The surface this binder covers, on a bacterial PilZ domain-containing protein, is built from helices rich in nonpolar side chains, with loops and charged residues around them.

The target sequence is: MQVPSFIHHPTEVPVKMVVSENQFPLPCINEKSSTGVYIHTETRYIVNTCVEVEINVQTPAFFAKGYVCCSEPLKDGIGFETGVVFDCPDTAFAVRMIEQVCYIEQYRQQVSLTEGRELSIDLAAAEWITQHAANFPELNTI

The starting minibinder, 76 residues long, is: NSNREIKFDPKKQKKNYKKLMKRLKKIIKKVKKGDFGKIEELIEELEEIIKEGIYLNLFYVAAKAKKVQQELEALQ

Predicted starting complex, target first:
């Protein structure tokens, strides 16, 4: 079952996930400042597994610790859709921020591939914002 | 990666986000009241918010500001 507020990580930006040997995390503060991300993974992860994600869309690479809330086979593809929750408020905010950069990078790669235009990230952001301002989905918990 | 070098400090970014959103919310309140007074000044301030949002990688704030700017430009 999909959680509507979860961010779908763009597959154009690779994510490295490492299982943490740490135990089940401390009781999460059940606040509106948590966030979740759906990531396409090659393997199925066990629910409540502690993981660290690495996203190398900017320098230095972004790292965040979270836990797996679901990992289900993709209906139309090979692999799994793995949901990761980040329930520390500062981590959740940082994840929401880095995913915005990932969406702009997705756009930058799409424009390069389909139109042969090589944009800086700043130009890609400006262009994307102009084209999608009316339809920009609101991520509710920033 | 050909990105700008912005250090990813979550607490600083949260402060920057709150500051920029506060500026944007003041403008939105004026627009909802119909108190445009100086539409061109609002459009210019929104442009500054957009540029700052992009510079800080606060793209959702920039997008919200752009949406308001487009609505105001449609009134001219």
């Amino acid at each position: 079952m999909q959680v509507p507020s979860f961010i779908h990580h763009p597959t154009e930006v690779p994510v490295k996930m490492v299982v943490s040997e740490n135990q089940f995390p401390l009781p999460c503060i059940n606040e509106k400042s948590s966030t979740g991300v759906y990531i396409h993974t090659e393997t199925r992860y066990i629910v409540n597994t502690c993981v660290e994600v690495e996203i190398n869309v900017q320098t230095p690479a972004f790292f965040a610790k979270g836990y797996v809330c679901c990992s289900e086979p993709l209906k139309d593809g090979i692999g799994f859709e793995t949901g990761v929750v980040f329930d520390c408020p500062d981590t959740a905010f940082a994840v929401r921020m880095i995913e915005q950069v990932c969406y702009i990078e997705q756009y930058r790669q799409q424009v390069s591939l389909t139109e042969g235009r090589e944009l800086s990230i700043d130009l890609a952001a400006a262009e994307w914002i102009t084209q999608h301002a009316a339809n920009f989905p609101e991520l509710n918990t920033i | 990666n050909s990105n700008r070098e912005i250090k990813f400090d979550p607490k600083k970014q949260k402060k920057n986000y709150k500051k920029l959103m506060k500026r944007l919310k003041k403008i939105i309140k004026k627009v909802k009241k119909g108190d445009f007074g100086k539409i061109e000044e609002l459009i210019e301030e929104l442009e500054e918010i957009i540029k700052e949002g992009i510079y800080l990688n606060l793209f959702y704030v920039a997008a919200k500001a752009k949406k308001v700017q487009q609505e105001l430009e449609a009134l001219q």

All structures and outcomes here come from computed models of the interface, and no experiment supports them. Each candidate makes swaps in the binder and is compared with the baseline, the best design so far.

What happens with Ile54→Val/Lys67→Glu, when Ile54 rests against target Asp122, Ala126 and Ile129, and Lys67 against target Ala133? The candidate scores below the baseline. Val54 only grazes target Ile129, and Glu67 hardly reaches the target, so shorter side chains probably cost packing.

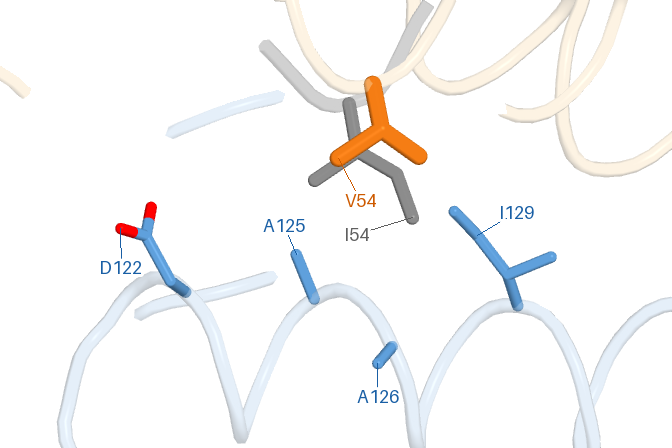
Ile54→Val near target Asp122, Ala126 and Ile129, with the old side chain gray, the new one orange and target residues blue. In every panel, a dashed line is a polar contact in that particular model; only those that persist from model to model count as bonds in the text.

Binder Phe59 lies against target Gln100, Val101, Ile104 and Ala125, and binder Tyr60 against target Phe136, Leu139 and Ile142. What does Phe59→Ser/Tyr60→His do? The predicted effect is strongly negative. No reliable bound arrangement emerges, plausibly because smaller, more polar residues cannot cover this nonpolar patch.

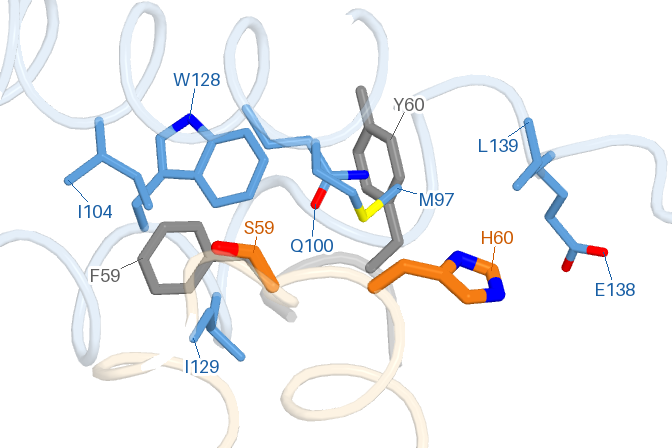
Phe59→Ser/Tyr60→His among target Gln100, Ile104, Trp128 and Leu139.

How about Ile54→Val/Tyr60→Lys, changing the residues that meet target Ala126 and Phe136, respectively? This is a poorer predicted binder. Lys60 keeps the backbone hydrogen bond to target Gln100 but gives up the ring's nonpolar partners, while Val54 again makes only glancing contact. Either loss could be responsible.

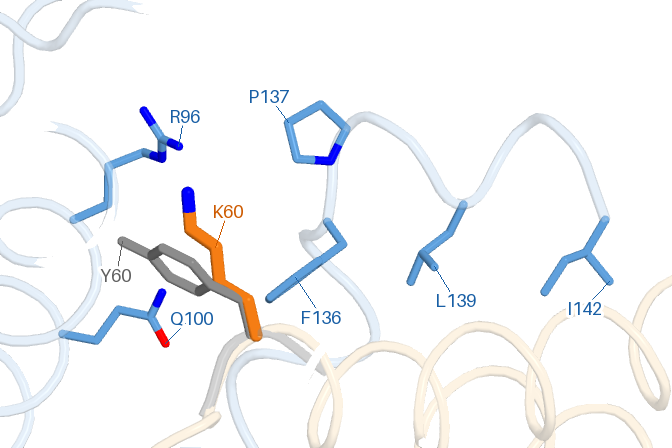
Tyr60→Lys with target Gln100, Phe136, Leu139 and Ile142.

Does Tyr55→Glu matter, at a second-helix position with no lasting target contact? The candidate scores about level with the baseline and is not kept. Glu55 also stays clear of the target, which may explain the tolerance.

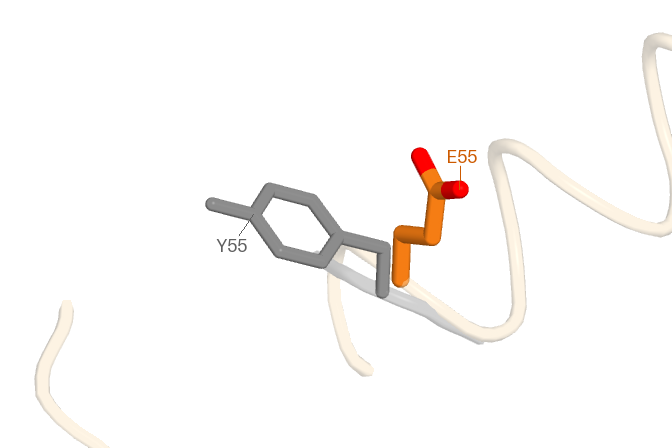
Tyr55→Glu, with no target residue near enough to draw.

Binder Asn3 brushes target Ile121, and binder Phe59 covers target Val101 and Ile104. Where does Asn3→Thr/Phe59→Leu land? It scores far below the baseline, and its placement on the target is uncertain. Leucine may be a poor substitute for the broad ring, though the other swap could contribute.

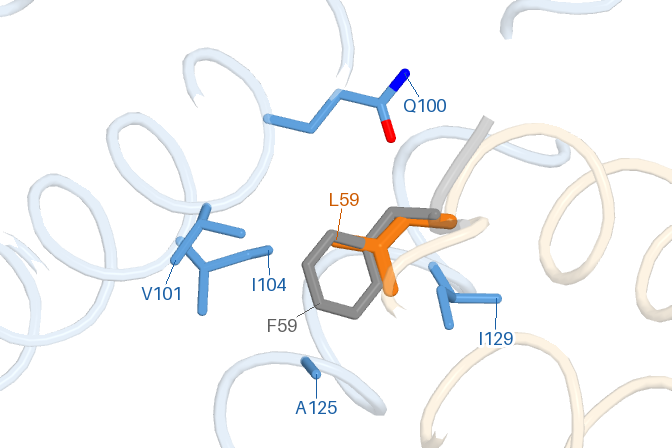
Phe59→Leu beside target Gln100, Val101, Ile104 and Ala125.

In the first helix, Pro10 skims target Asp90, Phe93 and Ala94, while binder Tyr17 contacts target Phe93 and Ile142. What comes of Pro10→Phe/Tyr17→Trp? The candidate is a better predicted binder and becomes the baseline. Phe10 nestles against target Phe62, Ala94, Met97 and Ile98, and Trp17 stays on target Ile142. The binder shifts, bringing its Glu5 to target Thr59 and its Asn3 to target Ser120. Filling a hydrophobic patch is the likely gain, but neither swap is tested alone.

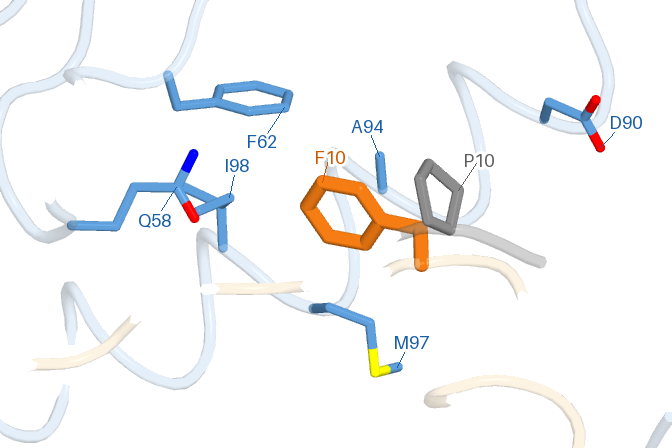
Pro10→Phe with target Phe62, Ala94, Met97 and Ile98.

Binder Phe8 now touches target Met97, Ile98 and Val101, and binder Ala62 touches target Ile129. How does Phe8→His/Ala62→Ser fare? Its predicted effect is negative. Ser62 still meets target Ile129, but the binder shifts, and His8 hydrogen-bonds to the backbone of target Pro60 in place of an earlier bond to target Gln58. The polar ring may pull the binder's N-terminal loop out of position.

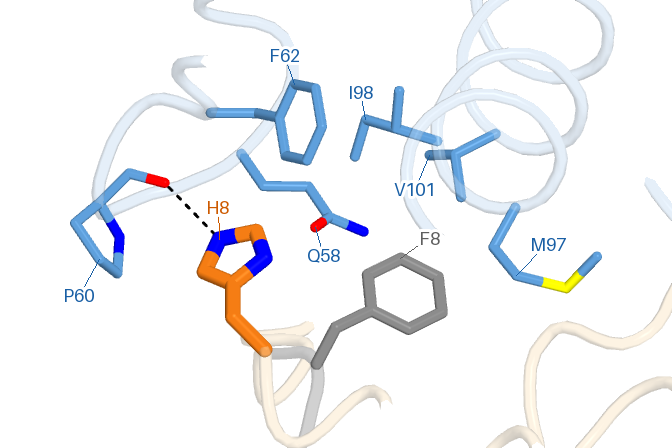
Phe8→His near target Gln58, Pro60 and Met97.

What if the swaps are Val61→Leu/Ala62→Tyr, with Val61 off the interface and Ala62 against target Ile129? The result is a much poorer predicted binder, with no dependable fit to the target. A tyrosine probably lacks room where alanine's methyl group already reaches the opposing helix.

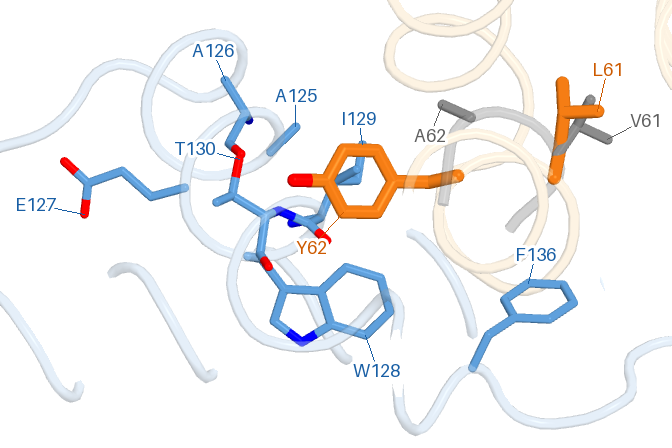
Val61→Leu/Ala62→Tyr laid onto the earlier design's pose, near target Ala126, Ile129 and Phe136.

And Val61→Tyr alone, given that the valine has no stable target partner? It scores below the baseline. Tyr61 finds no partner either, yet binder Ile6, Phe8 and Phe10 lose some packing. The local contacts do not explain this.

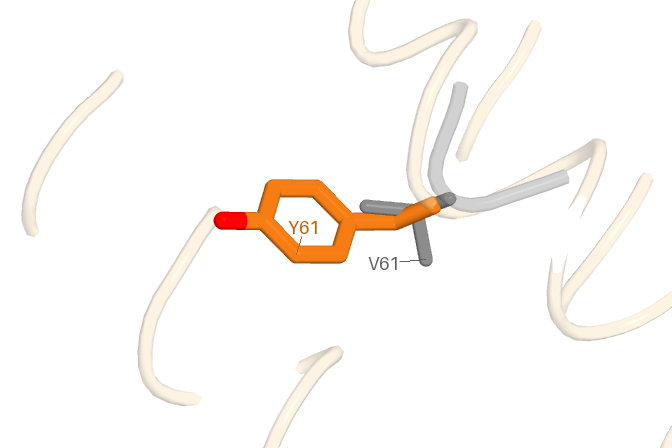
Val61→Tyr, with no target residue within drawing range.

Binder Lys18 makes no sustained target contact, whereas Lys66 lies along target Ile129 and Ala133. What follows from Lys18→Arg/Lys66→Gln? The predicted effect is large and negative. Arg18 remains unengaged, and Gln66 keeps target Ile129 but trades Ala133 for a hydrogen bond to Thr130. Binder Glu5 also leaves target Thr59. Lysine's reach or charge may matter, though the swaps are not separated.

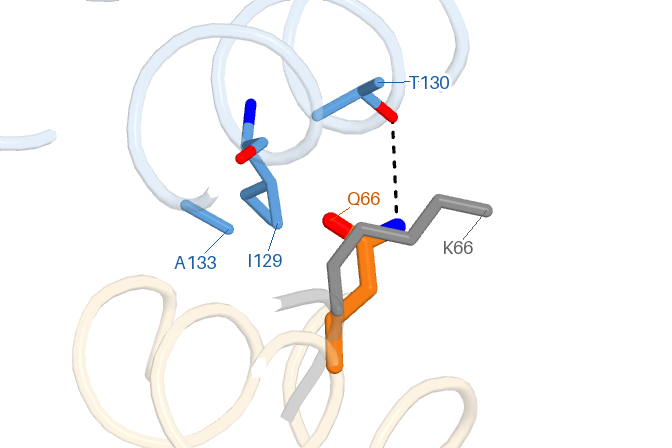
Lys66→Gln beside target Ile129, Thr130 and Ala133.

What about Arg4→Glu/Gln70→Asp, where Arg4 touches target Ile121 and forms a salt bridge with target Asp122, and Gln70 just reaches target Thr130 and Ala133? The candidate scores far below the baseline. Neither new residue holds a contact, and the binder shifts. An acid facing target Asp122 likely turns attraction into repulsion.

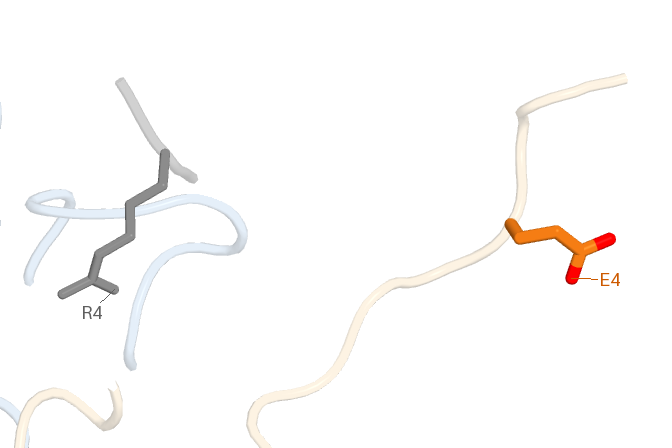
Arg4→Glu with the old binder laid onto the new pose and no target residue close enough to draw.

Binder Glu5 hydrogen-bonds to target Thr59, and binder Ala62 abuts target Ile129. What does Glu5→Thr/Ala62→Leu bring? It makes a far poorer predicted binder that cannot be placed with confidence. Crowding at position 62 is again plausible, perhaps compounded by disturbing the loop's hydrogen bond.

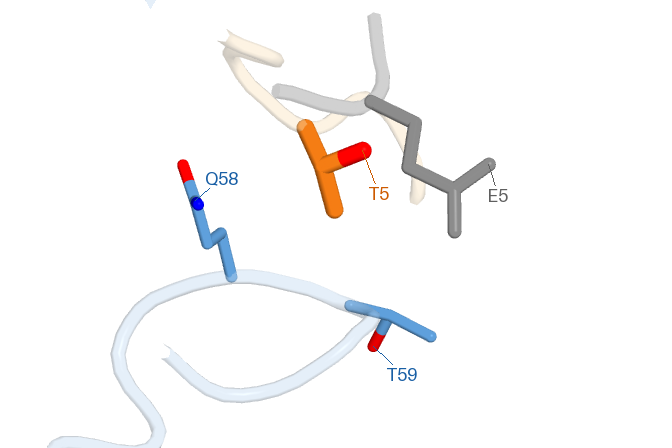
Glu5→Thr next to target Gln58 and Thr59.

What happens when Phe8→Ile removes the ring lying on target Met97, Ile98 and Val101? The candidate scores above the baseline and replaces it. Ile8 gives up that packing but keeps the backbone hydrogen bond to target Gln58. Binder Ile6 moves from target Val101 to Gln58, and binder Lys64 gains a salt bridge with target Glu138. Perhaps a branched nonpolar residue seats the loop better than phenylalanine or histidine does.

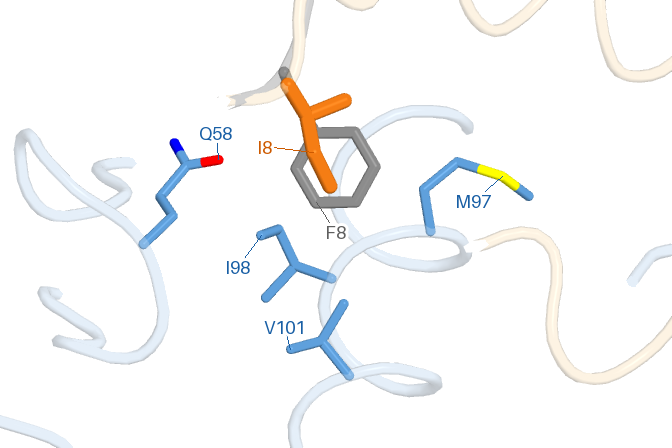
Phe8→Ile with target Gln58, Met97, Ile98 and Val101.

In this baseline, binder Lys66 stretches across target Ile129, Thr130 and Ala133. How does Lys66→Ile compare? The predicted effect is sharply negative, and no trustworthy complex is modelled. Taken with the glutamine candidate, this suggests that the site prefers a long, flexible chain with a charged tip.

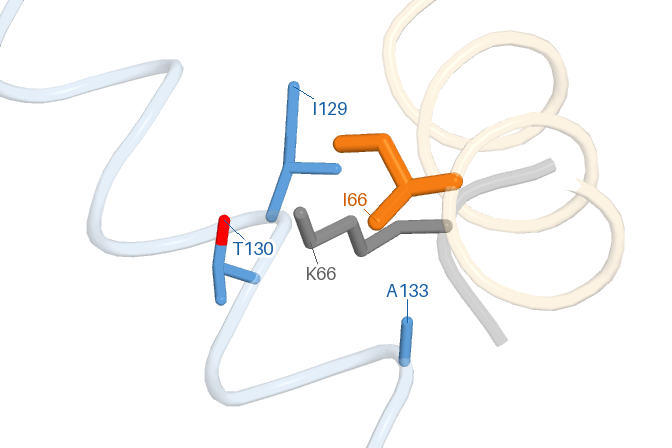
Lys66→Ile facing target Ile129, Thr130 and Ala133.

Where does Phe59→Gln/Lys64→Leu fall, replacing the ring over target Val101 and Ala125 and the salt bridge to target Glu138? It scores far below the baseline. Gln59 retains target Gln100 and Ile104 but loses Val101 and Ala125, while Leu64 settles on target Phe136. Lost ring packing fits the other candidates at position 59, although the salt bridge goes too.

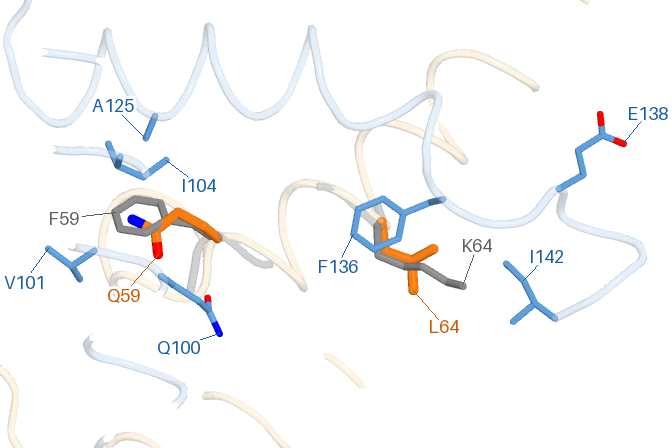
Phe59→Gln/Lys64→Leu among target Val101, Ile104, Ala125, Phe136 and Glu138.

Binder Asn3 touches target Ser120 and hydrogen-bonds to the backbone of target Ile121, while binder Lys14 pairs with target Asp90 and leans on target Phe93. What is the effect of Asn3→Asp/Lys14→Tyr? The predicted effect is positive, and both swaps are kept. Asp3 preserves the hydrogen bond and adds a salt bridge with target Arg108. Tyr14 stays on target Phe93 without the Asp90 pairing, and binder Lys64 turns from target Glu138 to the backbone of target Thr141. The new charge pair, the aromatic contact or both may account for the gain.

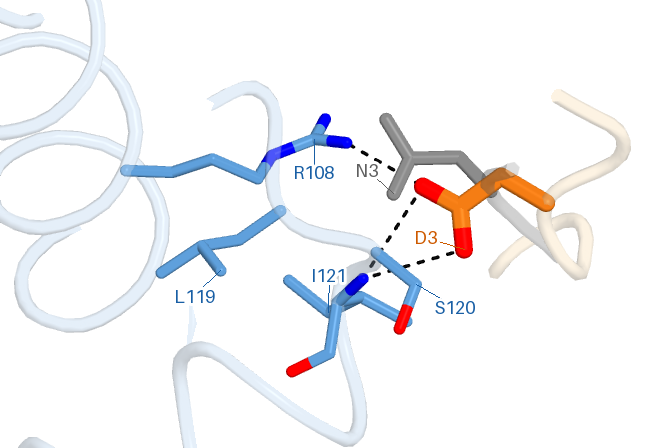
Asn3→Asp near target Arg108, Ser120 and Ile121.

That candidate is the best overall. It carries Asn3→Asp/Phe8→Ile/Pro10→Phe/Lys14→Tyr/Tyr17→Trp and is a far better predicted binder than the start, with a confidently modelled interface.

Its sequence is: NSDREIKIDFKKQYKNWKKLMKRLKKIIKKVKKGDFGKIEELIEELEEIIKEGIYLNLFYVAAKAKKVQQELEALQ

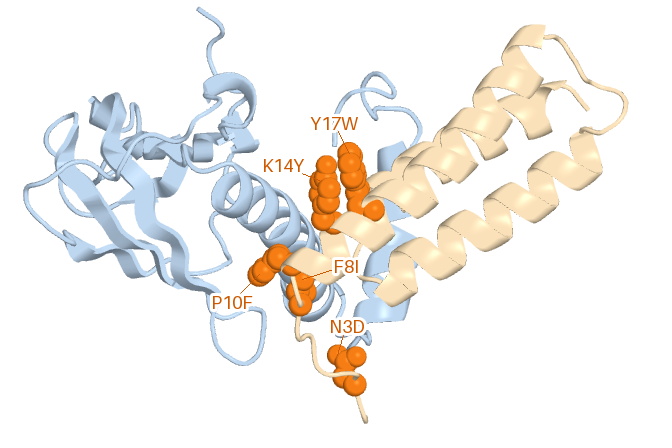
The whole final complex, with the target pale blue, the binder pale orange and side chains that differ from the start as orange spheres.

So what does this target want? The predictions favor aromatic binder residues on its nonpolar patches: Phe10 on target Phe62 and Ile98, Tyr14 and Trp17 on target Phe93, Phe59 on target Val101 and Ile104, and Tyr60 on target Trp128 and Phe136. Around target Ile129, they favor a binder with full-length Ile54, small Ala62 and long, charged Lys66. In the binder's loop they favor Asp3 opposite target Arg108, Arg4 opposite target Asp122, and isoleucine at position 8.

They disfavor removing the binder's rings at 59 and 60, adding bulk at 61 or 62, reversing the charge at 4 and replacing Lys66. The evidence is most direct at positions 8, 61 and 66, where single swaps isolate the effect. The other preferences are inferred from paired swaps and modelled contacts.